# Editing a nanobody against a SufE family protein

An aspartate on a helix of the target, a SufE family protein from Chloroflexota, lies amid hydrophobic side chains at the site where this nanobody (VHH) is modelled. All structures and binding effects here are computed, not measured, and may be mistaken.

Target: MERLMTPKDYLETIAEDLADLTREEKLLTLRDYGEQLPPMDDTLKTEENMVPGCASATYIVCHHNPDGTLHFIGDSQSFISKGYIYVLTQAFNGCTPQELANSQDYVQAFAEKTGVRLSMIASRANVFERIYHFMQMKALAQ

Starting nanobody: DVQLQASGGGSVQAGGSLRLSCVASQNESHFFSPGWYRQVPGSQRERVALIAGSVPVYAGSVEGRFTISRDNAKNSIYLQMNNLKPEDSAVYYCRALYRRVYWGQGTQVTVSS

This is the structural model for those sequences.
Amino acid sequence: MERLMTPKDYLETIAEDLADLTREEKLLTLRDYGEQLPPMDDTLKTEENMVPGCASATYIVCHHNPDGTLHFIGDSQSFISKGYIYVLTQAFNGCTPQELANSQDYVQAFAEKTGVRLSMIASRANVFERIYHFMQMKALAQ
Amino acid sequence: DVQLQASGGGSVQAGGSLRLSCVASQNESHFFSPGWYRQVPGSQRERVALIAGSVPVYAGSVEGRFTISRDNAKNSIYLQMNNLKPEDSAVYYCRALYRRVYWGQGTQVTVSS
């Protein structure tokens, strides 16, 4: 068993895995990631939980664990956005609010290195980063 | 809480074959980009092969000679290494990702010329 990774180290590892893939391979991988998301309870699919500016309905819920770390649940009508949610929740579940708040540069670097921002239509250019930003907002709202 | 056990290393002459196995203590269907990496002393660990979603991806130096596969029923990932060369000598580590990165303990592969 090797050492535990920070959100930064996790995102950099996944970016490295994806960066060498073709566009088709990246999309298949994101779809496969999204299939691992558990379905979200429909009672949680409210306007307050909806990520603004996404073409497909996308939802994020944040819970605070007793130890002060965060737990996110998410869902989307878009298979690609489900894949983004999977990557972000795998990176940040169990992190502190401060770790989440300090990760803007790592999230931007991930999007640039993997080309996920560039592989989307212009109106979707920042969907990965929008979900991350909304996660920050949900974590603060308590 | 996930443990990976790598095995199947050994010594072979150039042109030989080895099959590496990596058994996970938990269901591998949840691991993304499971893969094999190798390291020689004094160098950084390098990627040999991974399965991205359902697609196997190989380093150029091993393409056509190595085959990665998984058997979810056995919680296992395999690396079939054919036509081995001395430059393939290294410690081989399996890797799995599930919220964190997990590494096996490594298995030594030694290819003599």

Numbering is sequential along each chain rather than by an antibody scheme. That aspartate, D17, forms a salt bridge with nanobody R95 in CDR3, and target D20 pairs with framework R47. CDR1 lies against target Y33, Q36 and Y86, while CDR2 meets L21, E25, T29 and D32. The rest of CDR3 reaches the target's N-terminal region, Q90 and N93.

Every edit is to the nanobody. Each variant is built on and compared with the incumbent, the best design so far, which is initially the starting sequence.

## R99->A and R100->F

The calculation disfavors R99->A with R100->F. In the incumbent, these CDR3 arginines meet target loops: R99 hydrogen-bonds to the backbone of N93 and rests on nearby Q90, while R100 lies against L4. Neither new side chain can donate a hydrogen bond, and the variant has no reliable placement. Lost polar contact is a plausible cause, but the edits cannot be separated.

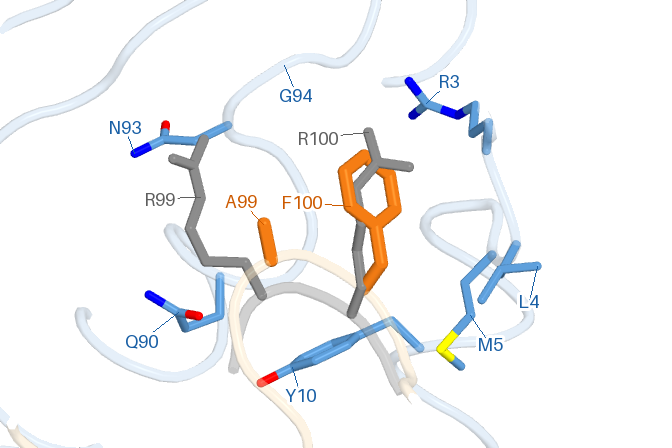
R99->A and R100->F near target L4, Q90 and N93, with old side chains gray, new ones orange and target residues blue. In every panel, a dashed line is a polar contact in that particular model; the text counts only contacts that most of the models share.

## R95->L and R99->Y

Together, R95->L and R99->Y are predicted to destabilize the complex greatly. Leucine cannot form the salt bridge to target D17, and tyrosine puts a rigid ring where a flexible arginine reached the N93 backbone. The binding geometry becomes uncertain, and either substitution could be responsible.

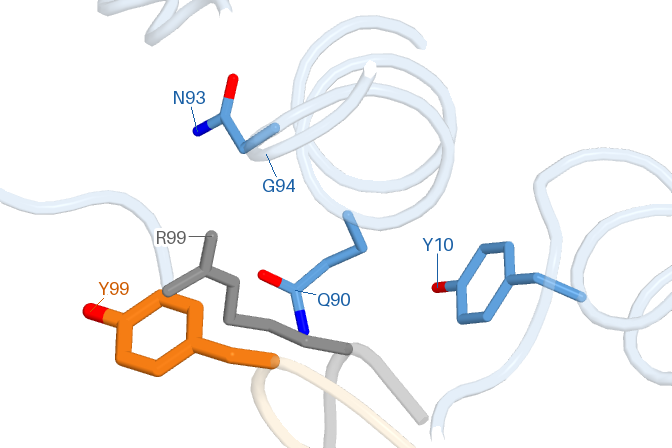
R99->Y near target Y10, Q90 and N93.

## A52->Q, G53->L, S54->Y and R99->T

The predicted effect of A52->Q, G53->L, S54->Y and R99->T is strongly negative. The small CDR2 residues sit close to a target helix, with backbone hydrogen bonds from A52 to T29 and from S54 to D32. Enlarging all three may crowd that approach, although R99 also loses its reach. No dependable model of the complex is available to distinguish these explanations.

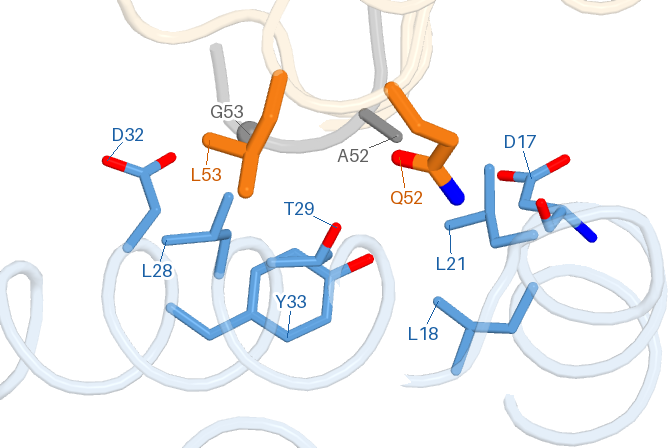
A52->Q and G53->L near target L21, T29 and D32.

## R95->S

R95->S alone is heavily disfavored by the calculation. Serine is short and neutral, so it cannot replace the salt bridge to target D17, and the nanobody no longer settles into a clear position. This isolates position 95 as important, probably for its charge, its length or both.

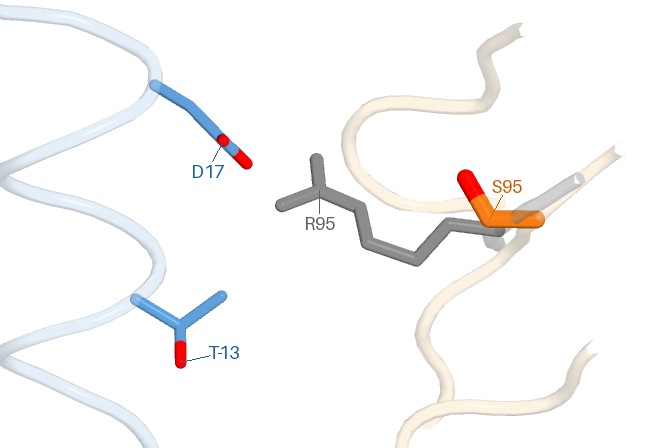
R95->S near target T13 and D17.

## R95->K

R95->K leaves predicted stability about where it was. Lysine only grazes target T13 and D17, while nanobody F32 gains contact with target Q90. Set beside serine, this suggests that a long, positive side chain near D17 matters more than the exact salt bridge. The incumbent retains arginine.

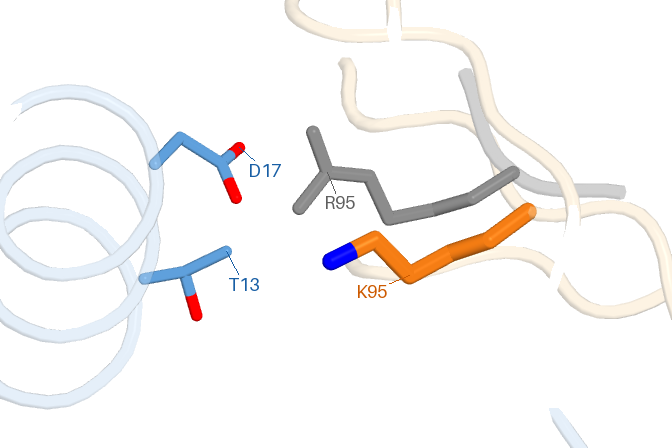
R95->K near target T13 and D17.

## S54->N

The calculation is essentially indifferent to S54->N. This CDR2 asparagine keeps the backbone hydrogen bond to target D32 and adds one from its side chain. Elsewhere, nanobody L50 meets target D17 and R100 meets R3, but the nanobody's D1 approaches the similarly charged target E2. Repulsion or the cost of shedding water may offset the gains, and the edit is not kept.

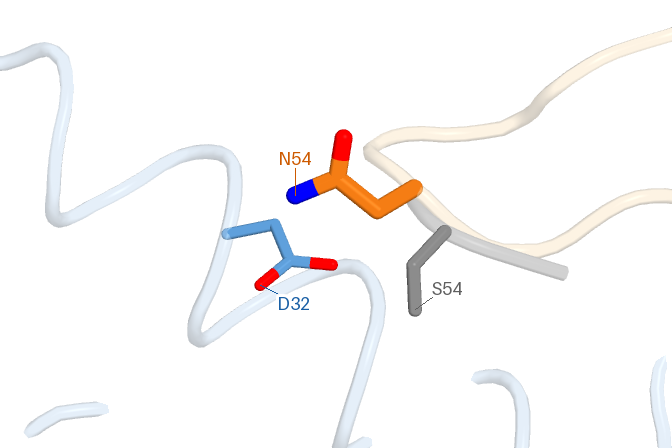
S54->N near target D32.

## S54->N and Y98->S

Combining S54->N with Y98->S also has a neutral predicted effect. Asparagine again bonds to target D32 through backbone and side chain. In CDR3, Y98 only brushed target Y86, and serine only brushes Y10, so the ring appears to contribute little here. Neither edit is carried forward.

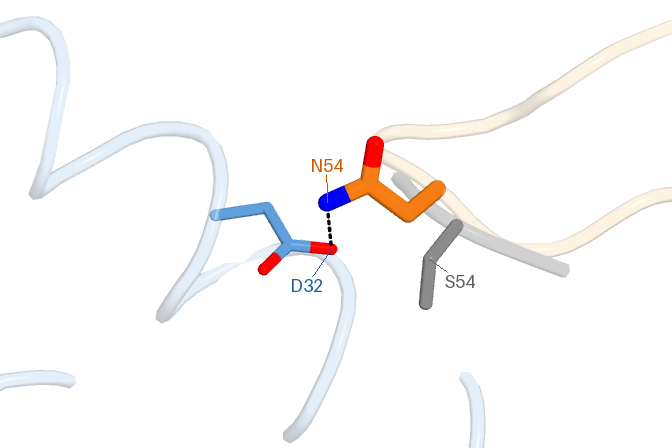
S54->N near target D32.

## G53->N and S54->G

G53->N with S54->G is predicted to destabilize the complex severely. Glycine 53 skims target T29 and D32, and the backbone of S54 bonds to D32. Moving the glycine along by one position adds bulk beside the helix and shifts the loop's flexibility. Either might upset the fit, but the modelled arrangement is too uncertain to tell.

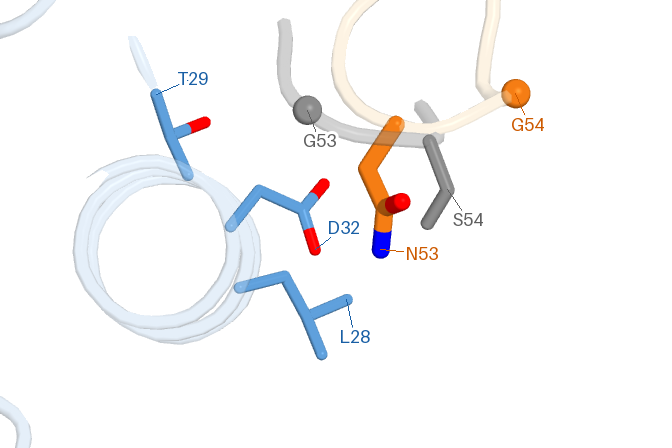
G53->N and S54->G near target L28, T29 and D32.

## L50->P, G53->D, R95->D and R100->G

The calculation strongly disfavors L50->P, G53->D, R95->D and R100->G as a set. The new aspartates occupy positions that faced target D32 and D17, inviting repulsion. Proline constrains the backbone where L50 lightly met D17, and glycine removes the side chain that lay on target L4. With no trustworthy placement, these remain possible causes only.

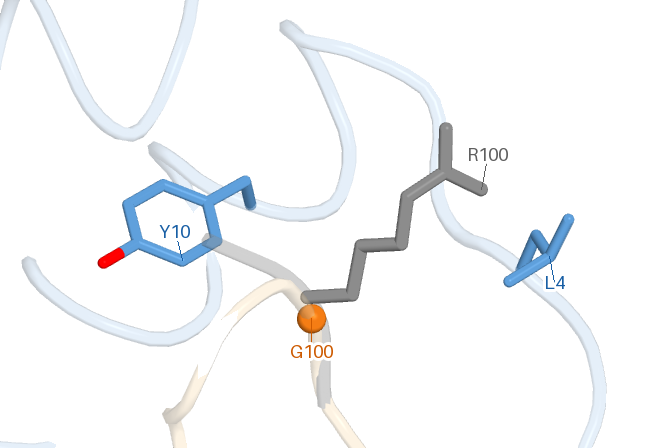
R100->G near target L4 and Y10, with the variant laid onto the earlier design's pose.

## S33->V and G53->E

For S33->V with G53->E, the predicted effect is large and negative. Nanobody S33 in CDR1 rests against target D17, and valine replaces its hydroxyl with a branched, nonpolar group. Glutamate adds bulk and negative charge near target D32. Both seem ill suited to acidic neighbours, though the variant's contacts cannot be resolved.

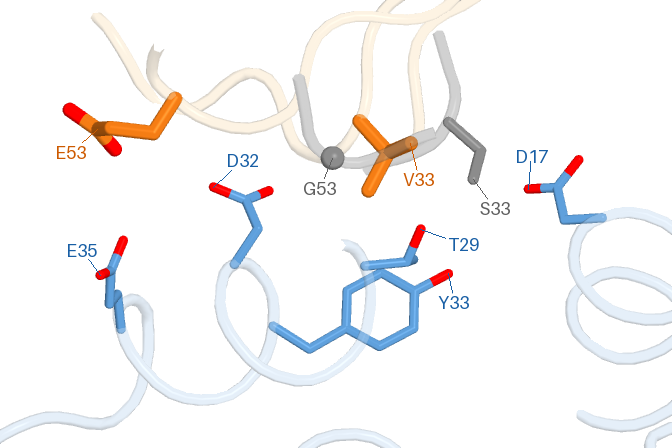
S33->V and G53->E near target D17, T29 and D32.

## G53->S

G53->S by itself is disfavored by the calculation. Where glycine scarcely met the target, serine presses against T29 and D32 and hydrogen-bonds to D32. These added contacts do not explain the loss. Since every variant replacing G53 fares worse, the loop may need glycine's backbone freedom or its lack of a side chain. The starting sequence remains the incumbent.

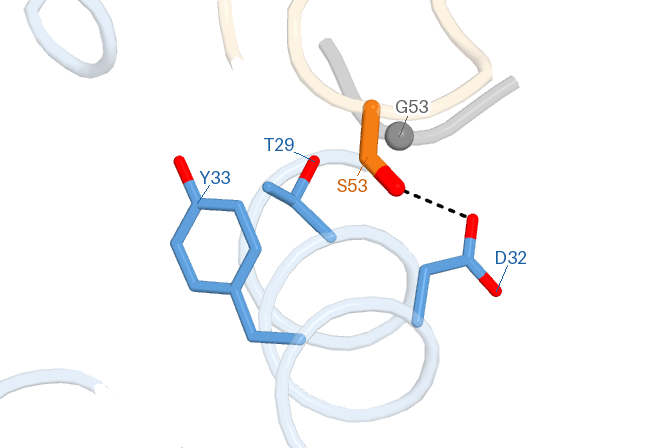
G53->S near target T29, D32 and Y33.

## V57->I and L97->M

V57->I with L97->M makes little difference to predicted stability. In CDR2, isoleucine lies on target L21 as valine did. In CDR3, methionine extends leucine's contact with target I14 to M5, Y10 and T13, and nanobody L50 now meets D17. The cost of ordering a flexible methionine may cancel the wider coverage, and the pair is set aside.

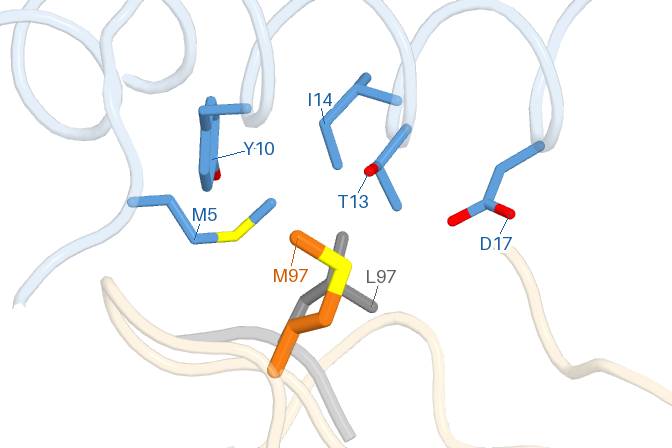
L97->M near target M5, Y10, T13 and I14.

## F32->A

F32->A is predicted to stabilize the complex. The CDR1 phenylalanine lay against target Y33, Q36 and Y86. Alanine keeps only the contact with Y33, but gains a backbone hydrogen bond to it. Nanobody L50 also comes to rest on target D17, and Y98 on Q90. Removing the ring may let the loops seat more closely. This variant becomes the incumbent.

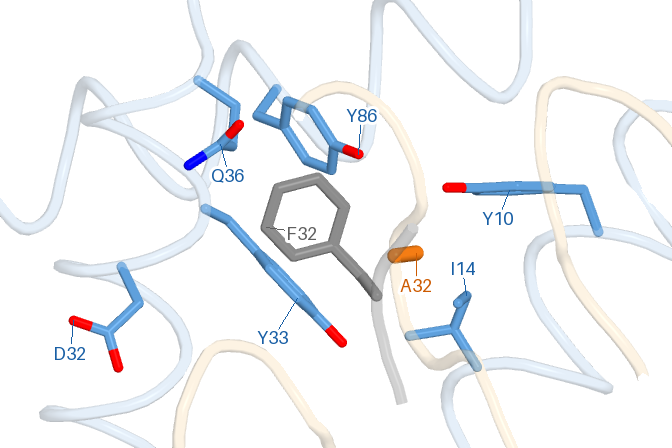
F32->A near target Y33, Q36 and Y86.

## H30->I, A52->P, V57->S and R100->N

On the new incumbent, H30->I, A52->P, V57->S and R100->N have a positive predicted effect. H30 in CDR1 had a backbone hydrogen bond to target Y86, whereas isoleucine makes no lasting contact. Position 52 trades its packing and backbone bond at target T29 for proline packing on L18, and S57 largely withdraws from L21.

In CDR3, R100 lay on target L4 and M5. Asparagine stays on M5 and hydrogen-bonds to the backbone of R3, a role that suits its short amide. Nanobody F31 also gains target D32 and Y33, and R99 gains L4. Proline may stiffen CDR2 while asparagine secures the target's N-terminal loop, but no edit can be credited alone. All four are carried forward.

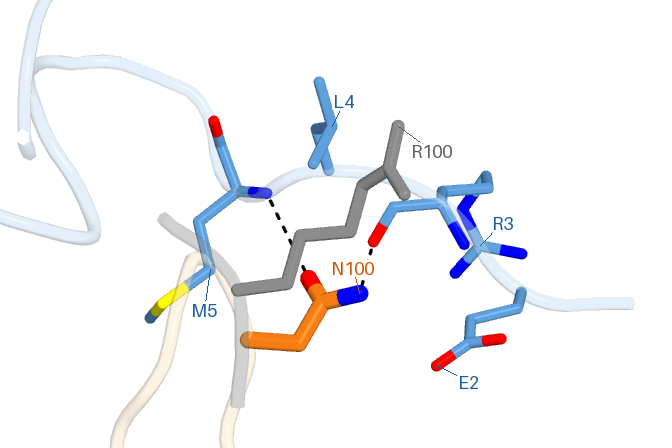
R100->N near target E2, R3, L4 and M5.

## P56->L and L97->F

The calculation favors P56->L with L97->F. Proline 56 in CDR2 only skirted target L21, and leucine has no consistent partner. L97, which by now touches target Y10, T13 and I14, gives way to a ring that also covers M5. Nanobody P52 moves from target L18 to L21 and regains the backbone bond to T29. N100 adds a hydrogen bond to target E2, while R99 loses a backbone bond with M5.

Methionine at 97 reached the same residues in a variant with no predicted gain. The rigid ring may fit this largely nonpolar patch better, but the surrounding sequence differs, and releasing proline 56 could equally matter. Both edits are kept.

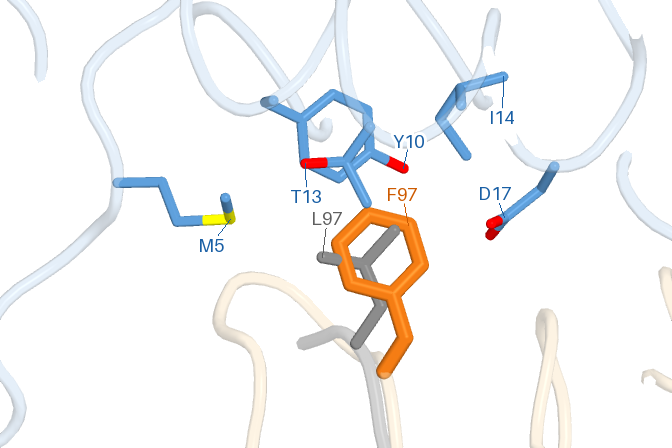
L97->F near target M5, Y10, T13 and I14.

## The resulting design

The best design overall carries H30->I, F32->A, A52->P, P56->L, V57->S, L97->F and R100->N. It is strongly favored over the start by the calculation, and its interface is modelled with confidence.

Final nanobody: DVQLQASGGGSVQAGGSLRLSCVASQNESIFASPGWYRQVPGSQRERVALIPGSVLSYAGSVEGRFTISRDNAKNSIYLQMNNLKPEDSAVYYCRAFYRNVYWGQGTQVTVSS

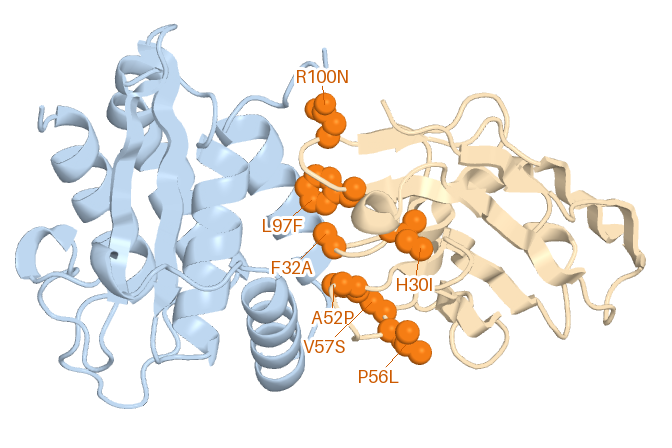
The whole final complex, with the target pale blue, the nanobody pale orange and side chains that differ from the start as orange spheres.

## What this target wants from a binder

The predictions favor a long, positive side chain at nanobody position 95, facing target D17. In the final model, S33 also hydrogen-bonds to D17, L50 rests against it, and R47 pairs with target D20.

Position 32 is best kept small, with its backbone bonding to target Y33. In CDR2, the favored design has P52 on target L21 and T29, glycine at 53, a small polar residue at 54 bonding to D32, and V55 against E25.

In CDR3, it places an aromatic ring at 97 over target M5, Y10, T13 and I14, and an amide at 100 bonding to E2 and the backbone of R3 and M5. R99 reaches the N93 backbone, V101 lies on M5, and Y102 bonds to E2. Support for P52, F97 and N100 comes only from combined edits.

The predictions argue against removing the positive charge at 95 or replacing G53. Less directly, they discourage replacing R99 or placing acids opposite target D17 and D32. Extra contacts alone do not assure a predicted gain at this site.